The binder covers a patch on its target, an antibiotic biosynthesis monooxygenase from an Actinomycetota bacterium, that runs along a helix, around a short loop and onto a strand. Charged and hydrophobic side chains sit side by side there, with exposed backbone nearby.

Target sequence: MIVEHALFTIRAGSEADFEAAFEQARLVIATSQGFGSLNLSRCIETPEQYLLLVEWDTLEDHTVGFRESELFVEWRRILSPYFDSLPEVTHFTPLTRS

The starting binder is a nanobody: QVQLVESGGGLVQAGGSLRLSCAASGFLSSDTVYRWYRQAPGKEREWVAAIIWKNGKTYYADSVKGRFTISRDNAKNTVYLQMNSLKPEDTAVYYCNVINLLDGSYFEQYWGQGTQVTVSA

Predicted complex (target, then binder):
Amino acid sequence: MIVEHALFTIRAGSEADFEAAFEQARLVIATSQGFGSLNLSRCIETPEQYLLLVEWDTLEDHTVGFRESELFVEWRRILSPYFDSLPEVTHFTPLTRS
Amino acid sequence: QVQLVESGGGLVQAGGSLRLSCAASGFLSSDTVYRWYRQAPGKEREWVAAIIWKNGKTYYADSVKGRFTISRDNAKNTVYLQMNSLKPEDTAVYYCNVINLLDGSYFEQYWGQGTQVTVSA
């Protein structure tokens, strides 16, 4: 199990619309092979930034299975109208769990 | 607690068809996703198809596109997998999976116990 870390920067004034669009997008990503869970959080210090954490069974479930699929095309269609810049995406191996 | 019961498996000749059902009981939100997985002996579990409950949008693995169709019946709270043009390679235990997306970041995941599909030459 790995954690996707995605940082979104949203166009000023589009935050509420982005949050509403995300309700649809989360259903899309949840159909994906290896999807485990997600959490979306808004940055307190920089309110146009959002942190998405996604648990995947494997790195390749995200980077190949999701990113190279029709699911990713739909994900981008729903969310990209609100992006101010390209999302910053990295991946982590969890060292602690609870 | 949500319970998932798969049915419709069996033995069929290559080129034949089967329809699998996944009946859900218990509470599911409107934000629910069903997935079908399969596992052949000695192999990793493989994703097959998925449907978003509220809008009926569907997704398929490349290995089954054009042969398998996932669908829903709102009245019966049931999801189907229609499997056509079956091949020996489709032989597996088929599992229904549900992601129940609740408010905020809360979610629940449930698995059925599986139904055997055997495709003979």
């Amino acid at each position: 199990m790995i954690v996707e870390h995605a940082l979104f920067t949203i166009r000023a004034g589009s935050e509420a619309d982005f949050e509403a669009a995300f309700e649809q997008a989360r259903l899309v990503i949840a159909t994906s092979q290896g999807f485990g869970s997600l959490n979306l959080s808004r940055c307190i210090e920089t309110p146009e930034q959002y942190l998405l954490l996604v648990e995947w069974d494997t790195l390749e479930d995200h980077t190949v299975g999701f990113r190279e699929s029709e699911l990713f095309v739909e994900w981008r269609r729903i969310l990209s109208p609100y992006f101010d810049s390209l999302p910053e995406v990295t991946h982590f191996t969890p060292l602690t769990r609870s | 607690q949500v319970q998932l019961v798969e049915s419709g498996g069996g033995l069929v000749q290559a080129g034949g068809s089967l329809r699998l059902s996944c009946a859900a009981s218990g509470f599911l939100s409107s934000d629910t996703v069903y997935r079908w997985y399969r596992q052949a002996p000695g192999k990793e579990r493989e994703w097959v198809a998925a449907i978003i409950w509220k809008n009926g949008k569907t997704y398929y693995a490349d290995s089954v596109k054009g042969r398998f169709t996932i669908s829903r019946d709102n009245a019966k709270n049931t999801v189907y997998l229609q499997m056509n043009s079956l091949k020996p390679e489709d032989t597996a235990v088929y599992y229904c999976n549900v992601i129940n997306l609740l408010d905020g970041s809360y979610f629940e995941q449930y698995w059925g116990q599986g139904t055997q599909v055997t495709v003979s030459a």

Residues are numbered sequentially along each chain, without an antibody numbering scheme. All structures and outcomes here are computed, not measured. Each trial changes the binder and is compared with the reference, the best design up to that point.

## Trial 1: D103S

D103, in CDR3, has no steady contact with the target. Swapping it for serine leaves predicted affinity about the same. S103 makes no steady contact either, so the charge here seems to matter little. The starting design remains the reference.

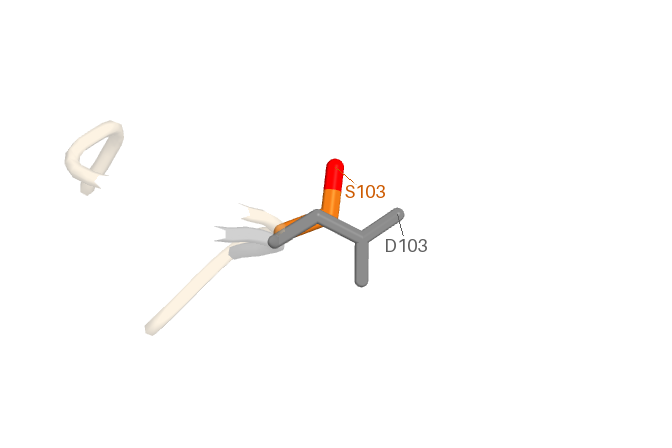
D103S, with the old side chain in gray and the new one in orange; target residues, blue in these close-ups, are too distant to be drawn here. Dashes in these pictures mark polar contacts in a single prediction; the description keeps to bonds found in a majority of the models.

## Trial 2: Y59R and L101T

Y59, in CDR2, rests against target T31 and L71, while L101, in CDR3, lies against target R26. With arginine and threonine in their places, the design comes out far behind in the prediction. It has no reliable binding pose, and the blame cannot be divided between the changes. Both are dropped.

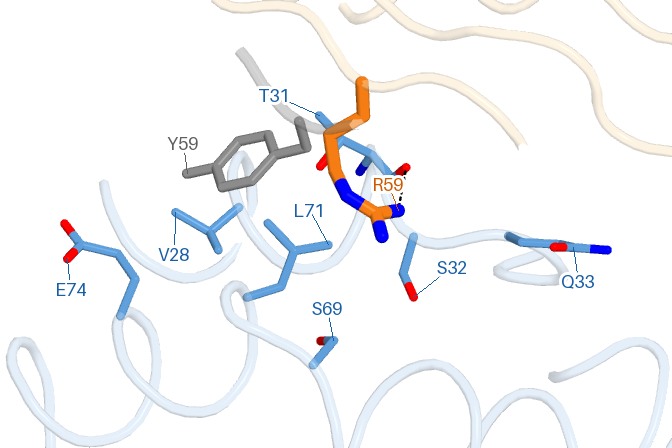
Y59R among target residues including T31, L71 and E74.

## Trial 3: I52R

I52, in CDR2, nestles against L27, V28 and T31 on the target helix. Arginine here ranks far worse and is discarded. No dependable pose emerges, probably because a long, charged side chain suits this largely nonpolar spot poorly.

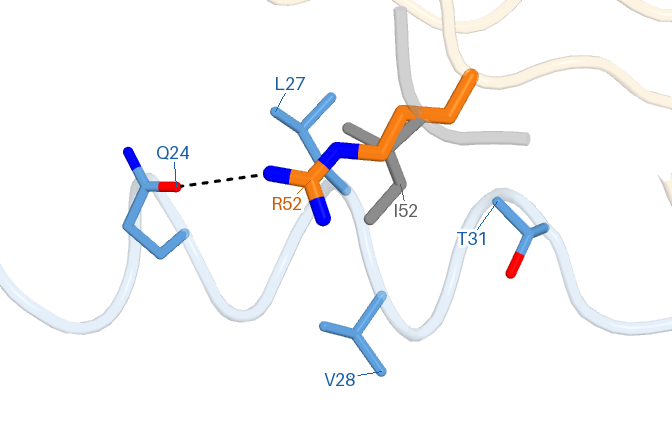
I52R beside target Q24, L27, V28 and T31.

## Trial 4: L102P and G104L

L102 and G104, both in CDR3, hydrogen-bond through their backbones to target R26. With proline at 102 and leucine at 104, predicted affinity increases, and the pair becomes part of the reference.

P102 only grazes R26, but L104 settles against target F22, E23 and R26 and forms a backbone-to-backbone hydrogen bond with target L40. Binder L101 gains a backbone hydrogen bond to R26, and binder D31 no longer sits close to the like charge of target E23. Leucine plausibly covers surface that glycine left open while proline stiffens the loop, though neither change is tested alone.

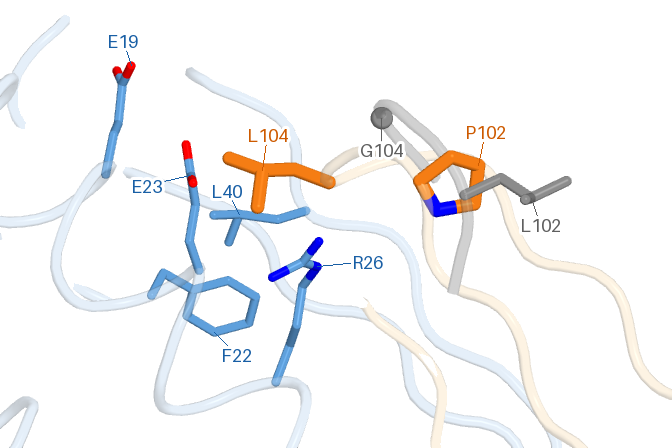
G104L and L102P with target E19, F22, E23, R26 and L40.

## Trial 5: R35G

R35, in CDR1, touches target T31 and hydrogen-bonds to the backbone of target S32 and F35. The predicted effect of glycine here is strongly negative, so R35 stays. The variant has no trustworthy pose, which suggests that the arginine anchors the binder to the target loop.

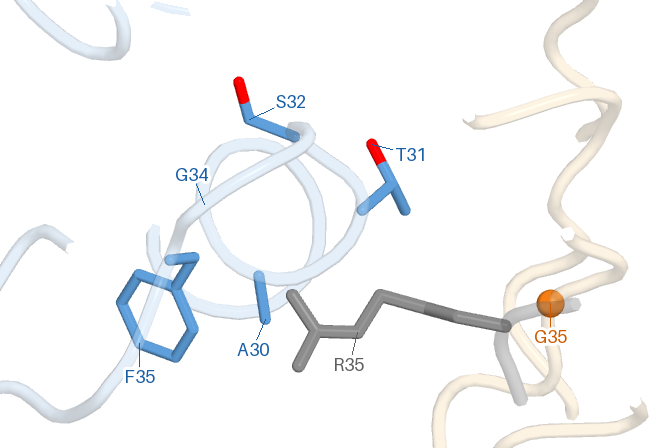
R35G near target A30, T31, S32, G34 and F35.

## Trial 6: Y59E and D103S

Binder Y59 contacts target T31 and L71, and binder D103 now has a backbone hydrogen bond to target R26. With glutamate and serine, the design comes out ahead in the prediction and becomes the reference.

Both new residues keep those contacts. Elsewhere, binder K54 gains a hydrogen bond to target Q24 and binder Y106 a backbone one to R26, while binder D31 loses its salt bridge with R26. D103S was neutral in trial 1, which hints at Y59E as the cause, but CDR3 has changed since then and the credit remains uncertain.

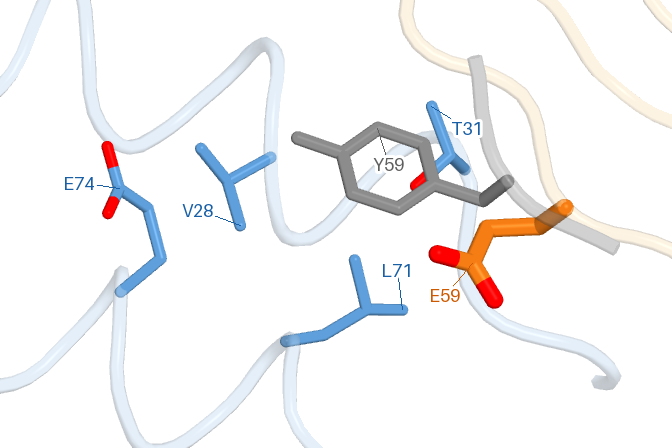
Y59E with target V28, T31, L71 and E74.

## Trial 7: L101N

Binder L101 leans on target R26. Replacing it with asparagine sharply decreases predicted affinity, and the leucine is kept. The variant finds no convincing pose. Asparagine is similar in size but polar, so the likely loss is nonpolar contact with the long stem of the arginine.

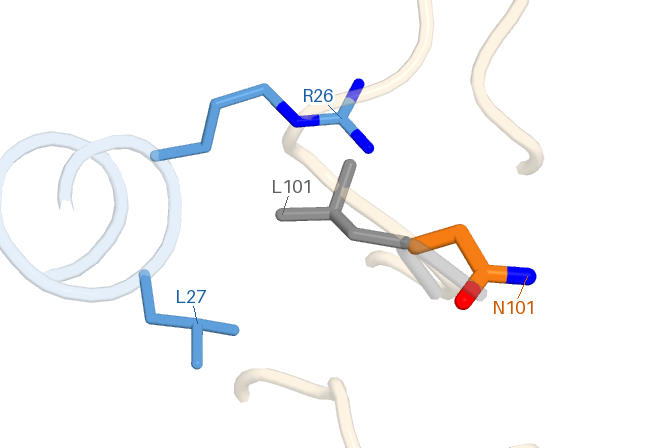
L101N, overlaid on the reference pose, with target R26 and L27.

## Trial 8: D31V and L101W

D31, in CDR1, touches target L27, and binder L101 touches target R26. The valine and tryptophan combination ranks much worse and is set aside.

V31 still meets L27, and W101 spreads across target R26, L27, A30 and L38. However, binder L104 loses its hold on target F22 and E23. The large ring may push CDR3 out of place, although the valine could also contribute.

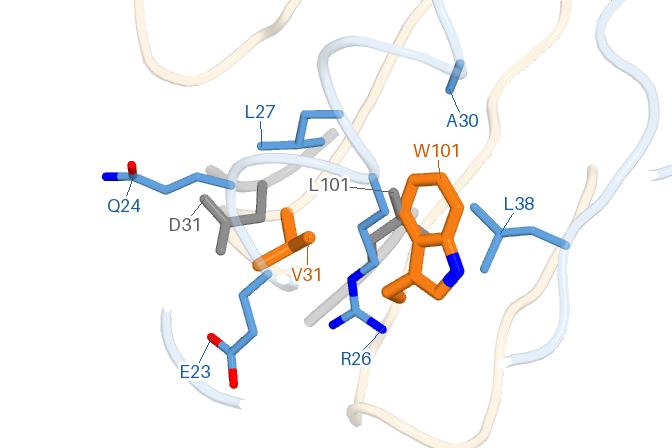
L101W and D31V with target E23, Q24, R26, L27, A30 and L38.

## Trial 9: T32S and E59Y

T32, in CDR1, just brushes target L27, and binder E59 sits against target T31 and L71. Serine at 32 with the original tyrosine at 59 comes out far behind in the prediction, leaving the reference unchanged.

Both positions keep their contacts, but the hydrogen bonds from binder K54 to target Q24 and binder Y106 to target R26 disappear. That fits a preference for glutamate at 59, though T32S may share the blame.

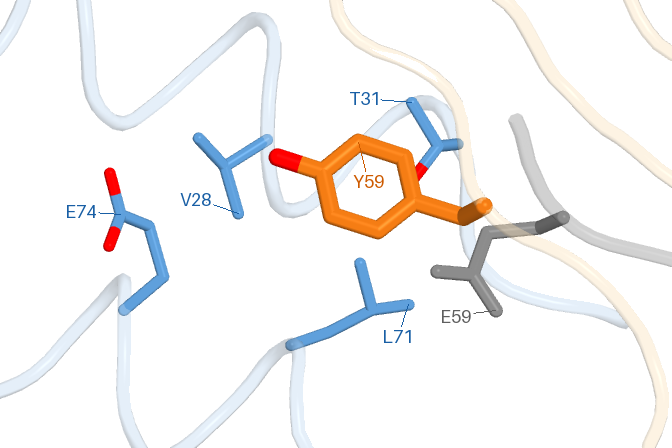
E59Y with target V28, T31, L71 and E74.

## Trial 10: K54F and E59V

K54, in CDR2, hydrogen-bonds to target Q24 and lies along target L27; binder E59 contacts target T31 and L71. Making them phenylalanine and valine has a large negative predicted effect, and neither is retained.

The packing survives at both positions, but phenylalanine cannot make the bond to Q24, and binder S103 and Y106 lose their backbone bonds to target R26. Polar side chains may suit this edge of the interface, though the two effects cannot be separated.

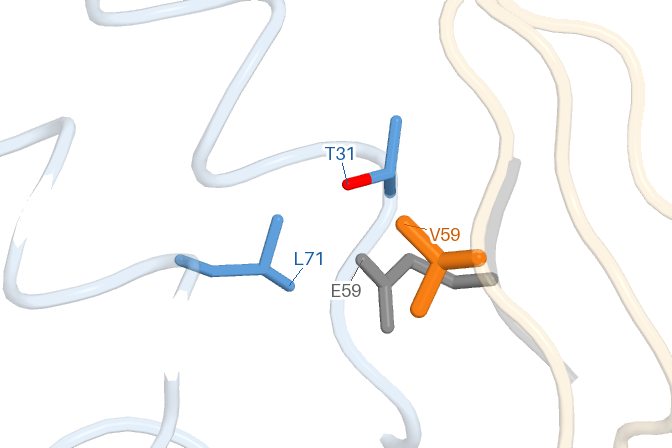
E59V beside target T31 and L71.

## Trial 11: I52F

Binder I52 currently presses on target L27 and T31. Predicted affinity decreases steeply with phenylalanine, so isoleucine stays. No reliable pose is found. Since both arginine and this hydrophobic ring fail here, the space probably calls for a compact side chain.

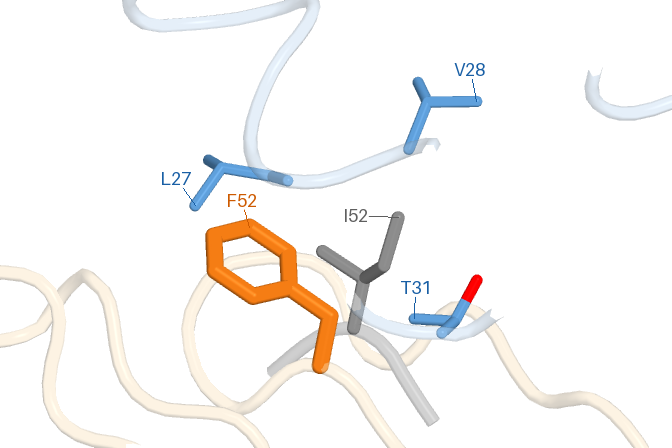
I52F against target L27, V28 and T31.

## Trial 12: I52F and S103G

The same change at binder I52, over target L27 and T31, is paired with glycine at binder S103, whose backbone bonds to target R26. The pair ranks far worse and is dropped. Again the pose is uncertain, and because I52F does this alone, little can be learned about S103G.

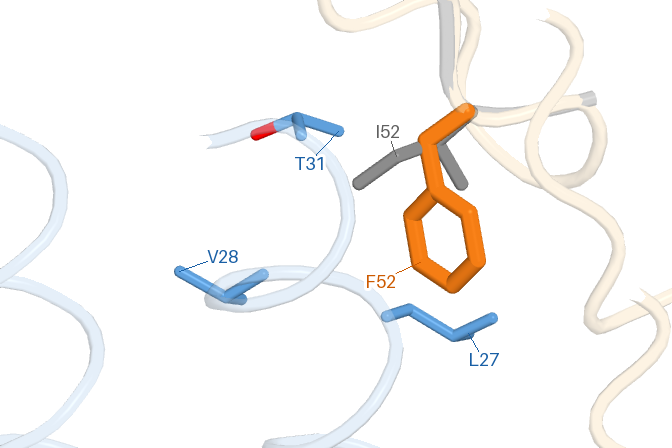
I52F, overlaid on the reference pose, with target L27, V28 and T31.

## Trial 13: Y106W

Y106, in CDR3, contributes a backbone hydrogen bond to target R26. Tryptophan puts the design far behind in the prediction, and tyrosine is kept. W106 has no steady target contact. The bigger ring may reshape the loop, but the contacts alone hardly explain so large a drop.

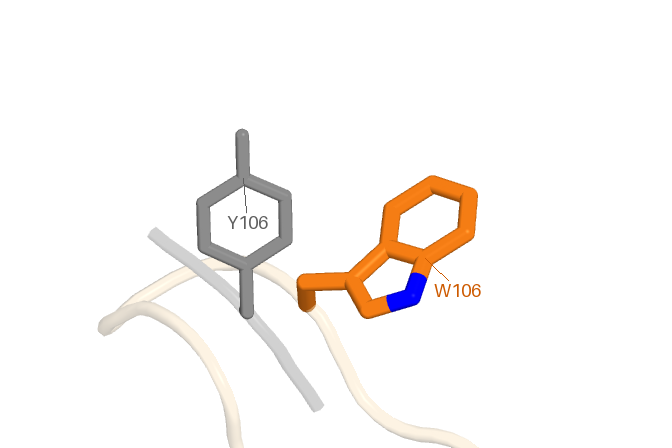
Y106W, with no target residue near enough to draw.

## Trial 14: R35N

Binder R35 hydrogen-bonds to the backbone of target F35. With asparagine, the predicted effect is strongly negative, and the reference stands. As with glycine, no dependable pose appears. Asparagine can donate hydrogen bonds, but presumably lacks the reach or charge that arginine supplies.

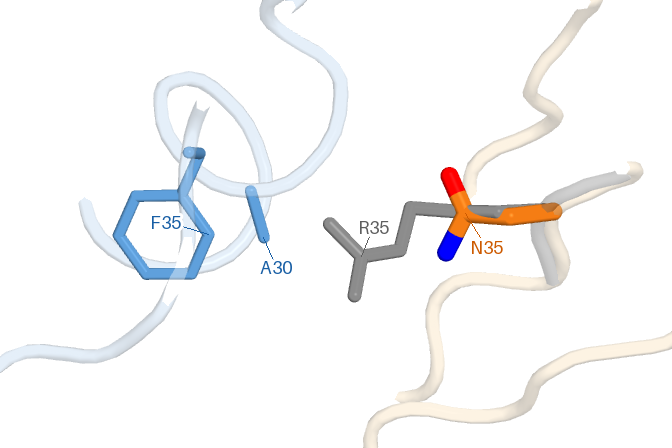
R35N, overlaid on the reference pose, with target A30 and F35.

## Trial 15: V33A

V33, in CDR1, fits against target L27, A30 and T31. Trimming it to alanine greatly decreases predicted affinity, so valine remains. The variant has no credible pose, perhaps because losing two methyl groups leaves a gap against the helix.

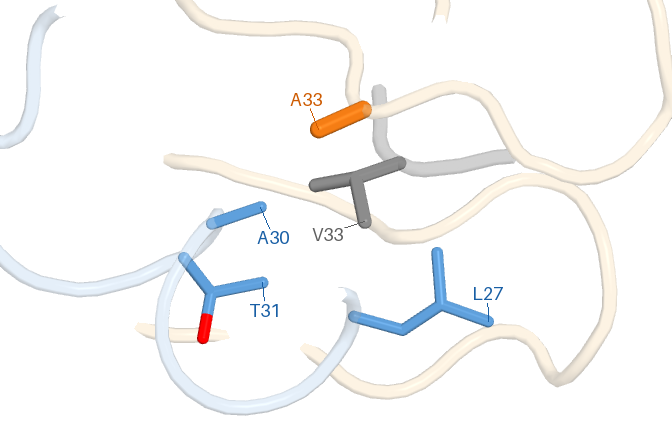
V33A facing target L27, A30 and T31.

## Trial 16: D31L and L104F

Binder D31 touches target L27, and binder L104 lies among target E19, F22, E23 and R26. With leucine at 31 and phenylalanine at 104, the design ranks far worse and is discarded. Its pose cannot be placed with confidence. The ring may crowd the site, or the loss of aspartate may matter; this trial cannot tell which.

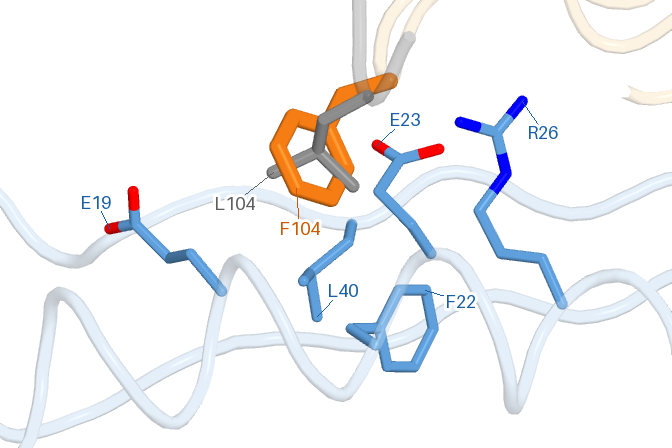
L104F with target E19, F22, E23, R26 and L40.

## Trial 17: F107T

F107, in CDR3, lies over target F35 and S37. Threonine comes out ahead in the prediction and joins the reference.

T107 keeps the contact with S37 and adds a hydrogen bond to the backbone of target L38. Binder L104 regains its backbone bond with target L40 and binder D31 its salt bridge with target R26, although the bonds from binder K54 to target Q24 and binder S103 to R26 are lost. A small hydroxyl-bearing residue seems to let CDR3 fit the target strand more closely.

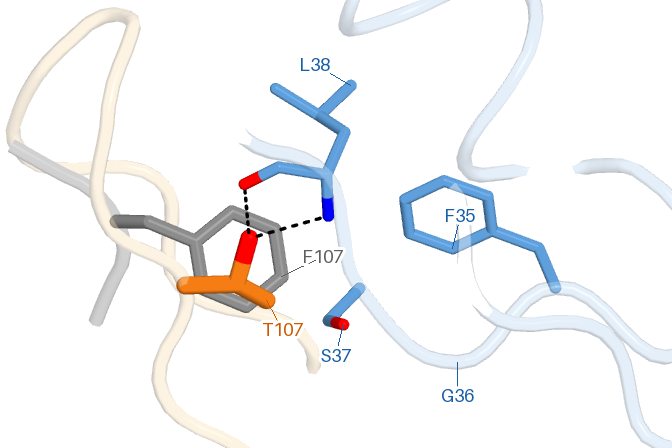
F107T along target F35, G36, S37 and L38.

## Trial 18: I99R

I99, in CDR3, rests on target F35. Predicted affinity decreases greatly with arginine, and the change is rejected.

R99 touches target F35 and G36 and hydrogen-bonds to their backbone, while binder Q109 loses its own bond to G36. The new bonds probably fail to repay the cost of burying a charge where isoleucine sat.

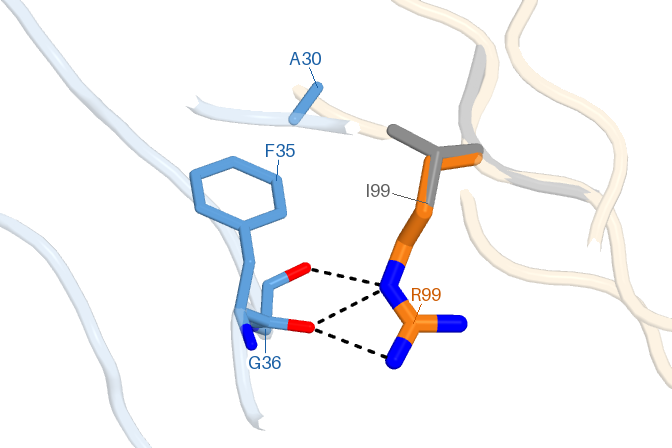
I99R with target A30, F35 and G36.

## Trial 19: S105T and E108L

In CDR3, S105 makes a backbone hydrogen bond to target N39, and E108 has no steady target contact. Threonine and leucine together rank worse and are not adopted.

T105 keeps the bond and L108 stays clear of the target, but binder Q109 loses its bond to the backbone of target G36. A small shift in the loop could be responsible, caused by either change.

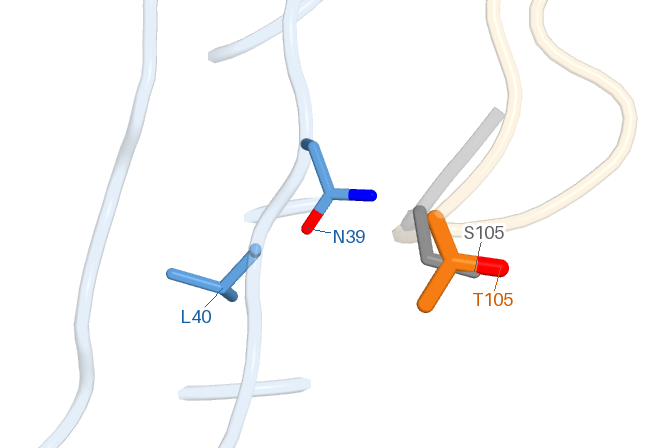
S105T beside target N39 and L40.

## What this target wants from a binder

The best design is the one from trial 17, which ranks far better than the start and has a confidently predicted interface. It carries Y59E, L102P, D103S, G104L and F107T.

Final sequence: QVQLVESGGGLVQAGGSLRLSCAASGFLSSDTVYRWYRQAPGKEREWVAAIIWKNGKTEYADSVKGRFTISRDNAKNTVYLQMNSLKPEDTAVYYCNVINLPSLSYTEQYWGQGTQVTVSA

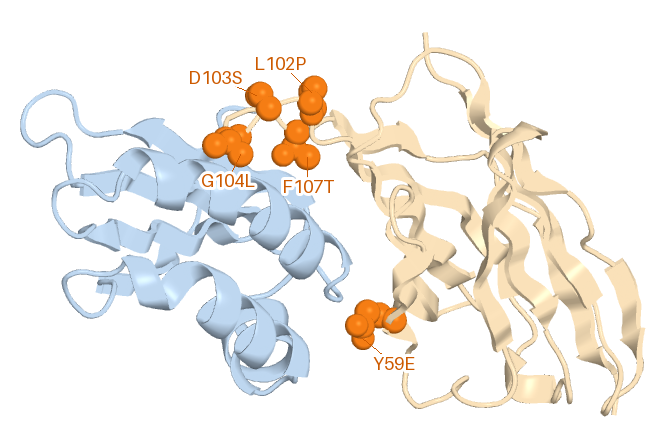
The final complex, with the target in pale blue, the binder in pale orange and the side chains that differ from the start as orange spheres.

Against the target helix, the predictions favor medium-sized aliphatic side chains: binder V33 and I52 over target L27 and T31, and binder L101 on target R26. Binder L104, beside target F22 and E23, fits the pattern, though it arrived together with P102. Binder D31 complements R26 with a salt bridge.

At the target loop, they favor arginine at binder position 35, reaching the backbone of target F35, and isoleucine at 99 resting on that same residue. Along the strand, they favor hydrogen bonding from binder L104, S105, T107 and Q109, with threonine preferred to phenylalanine at 107. Glutamate at 59, next to target L71, also appears favored, although it is never tested alone.

On the binder, the predictions argue against arginine at 52 or 99, larger rings at 52 or 106, a small polar residue at 101, and shortening V33 or R35. Extra contacts are no guarantee: W101 and R99 each touch more of the target, yet both belong to designs that rank far worse.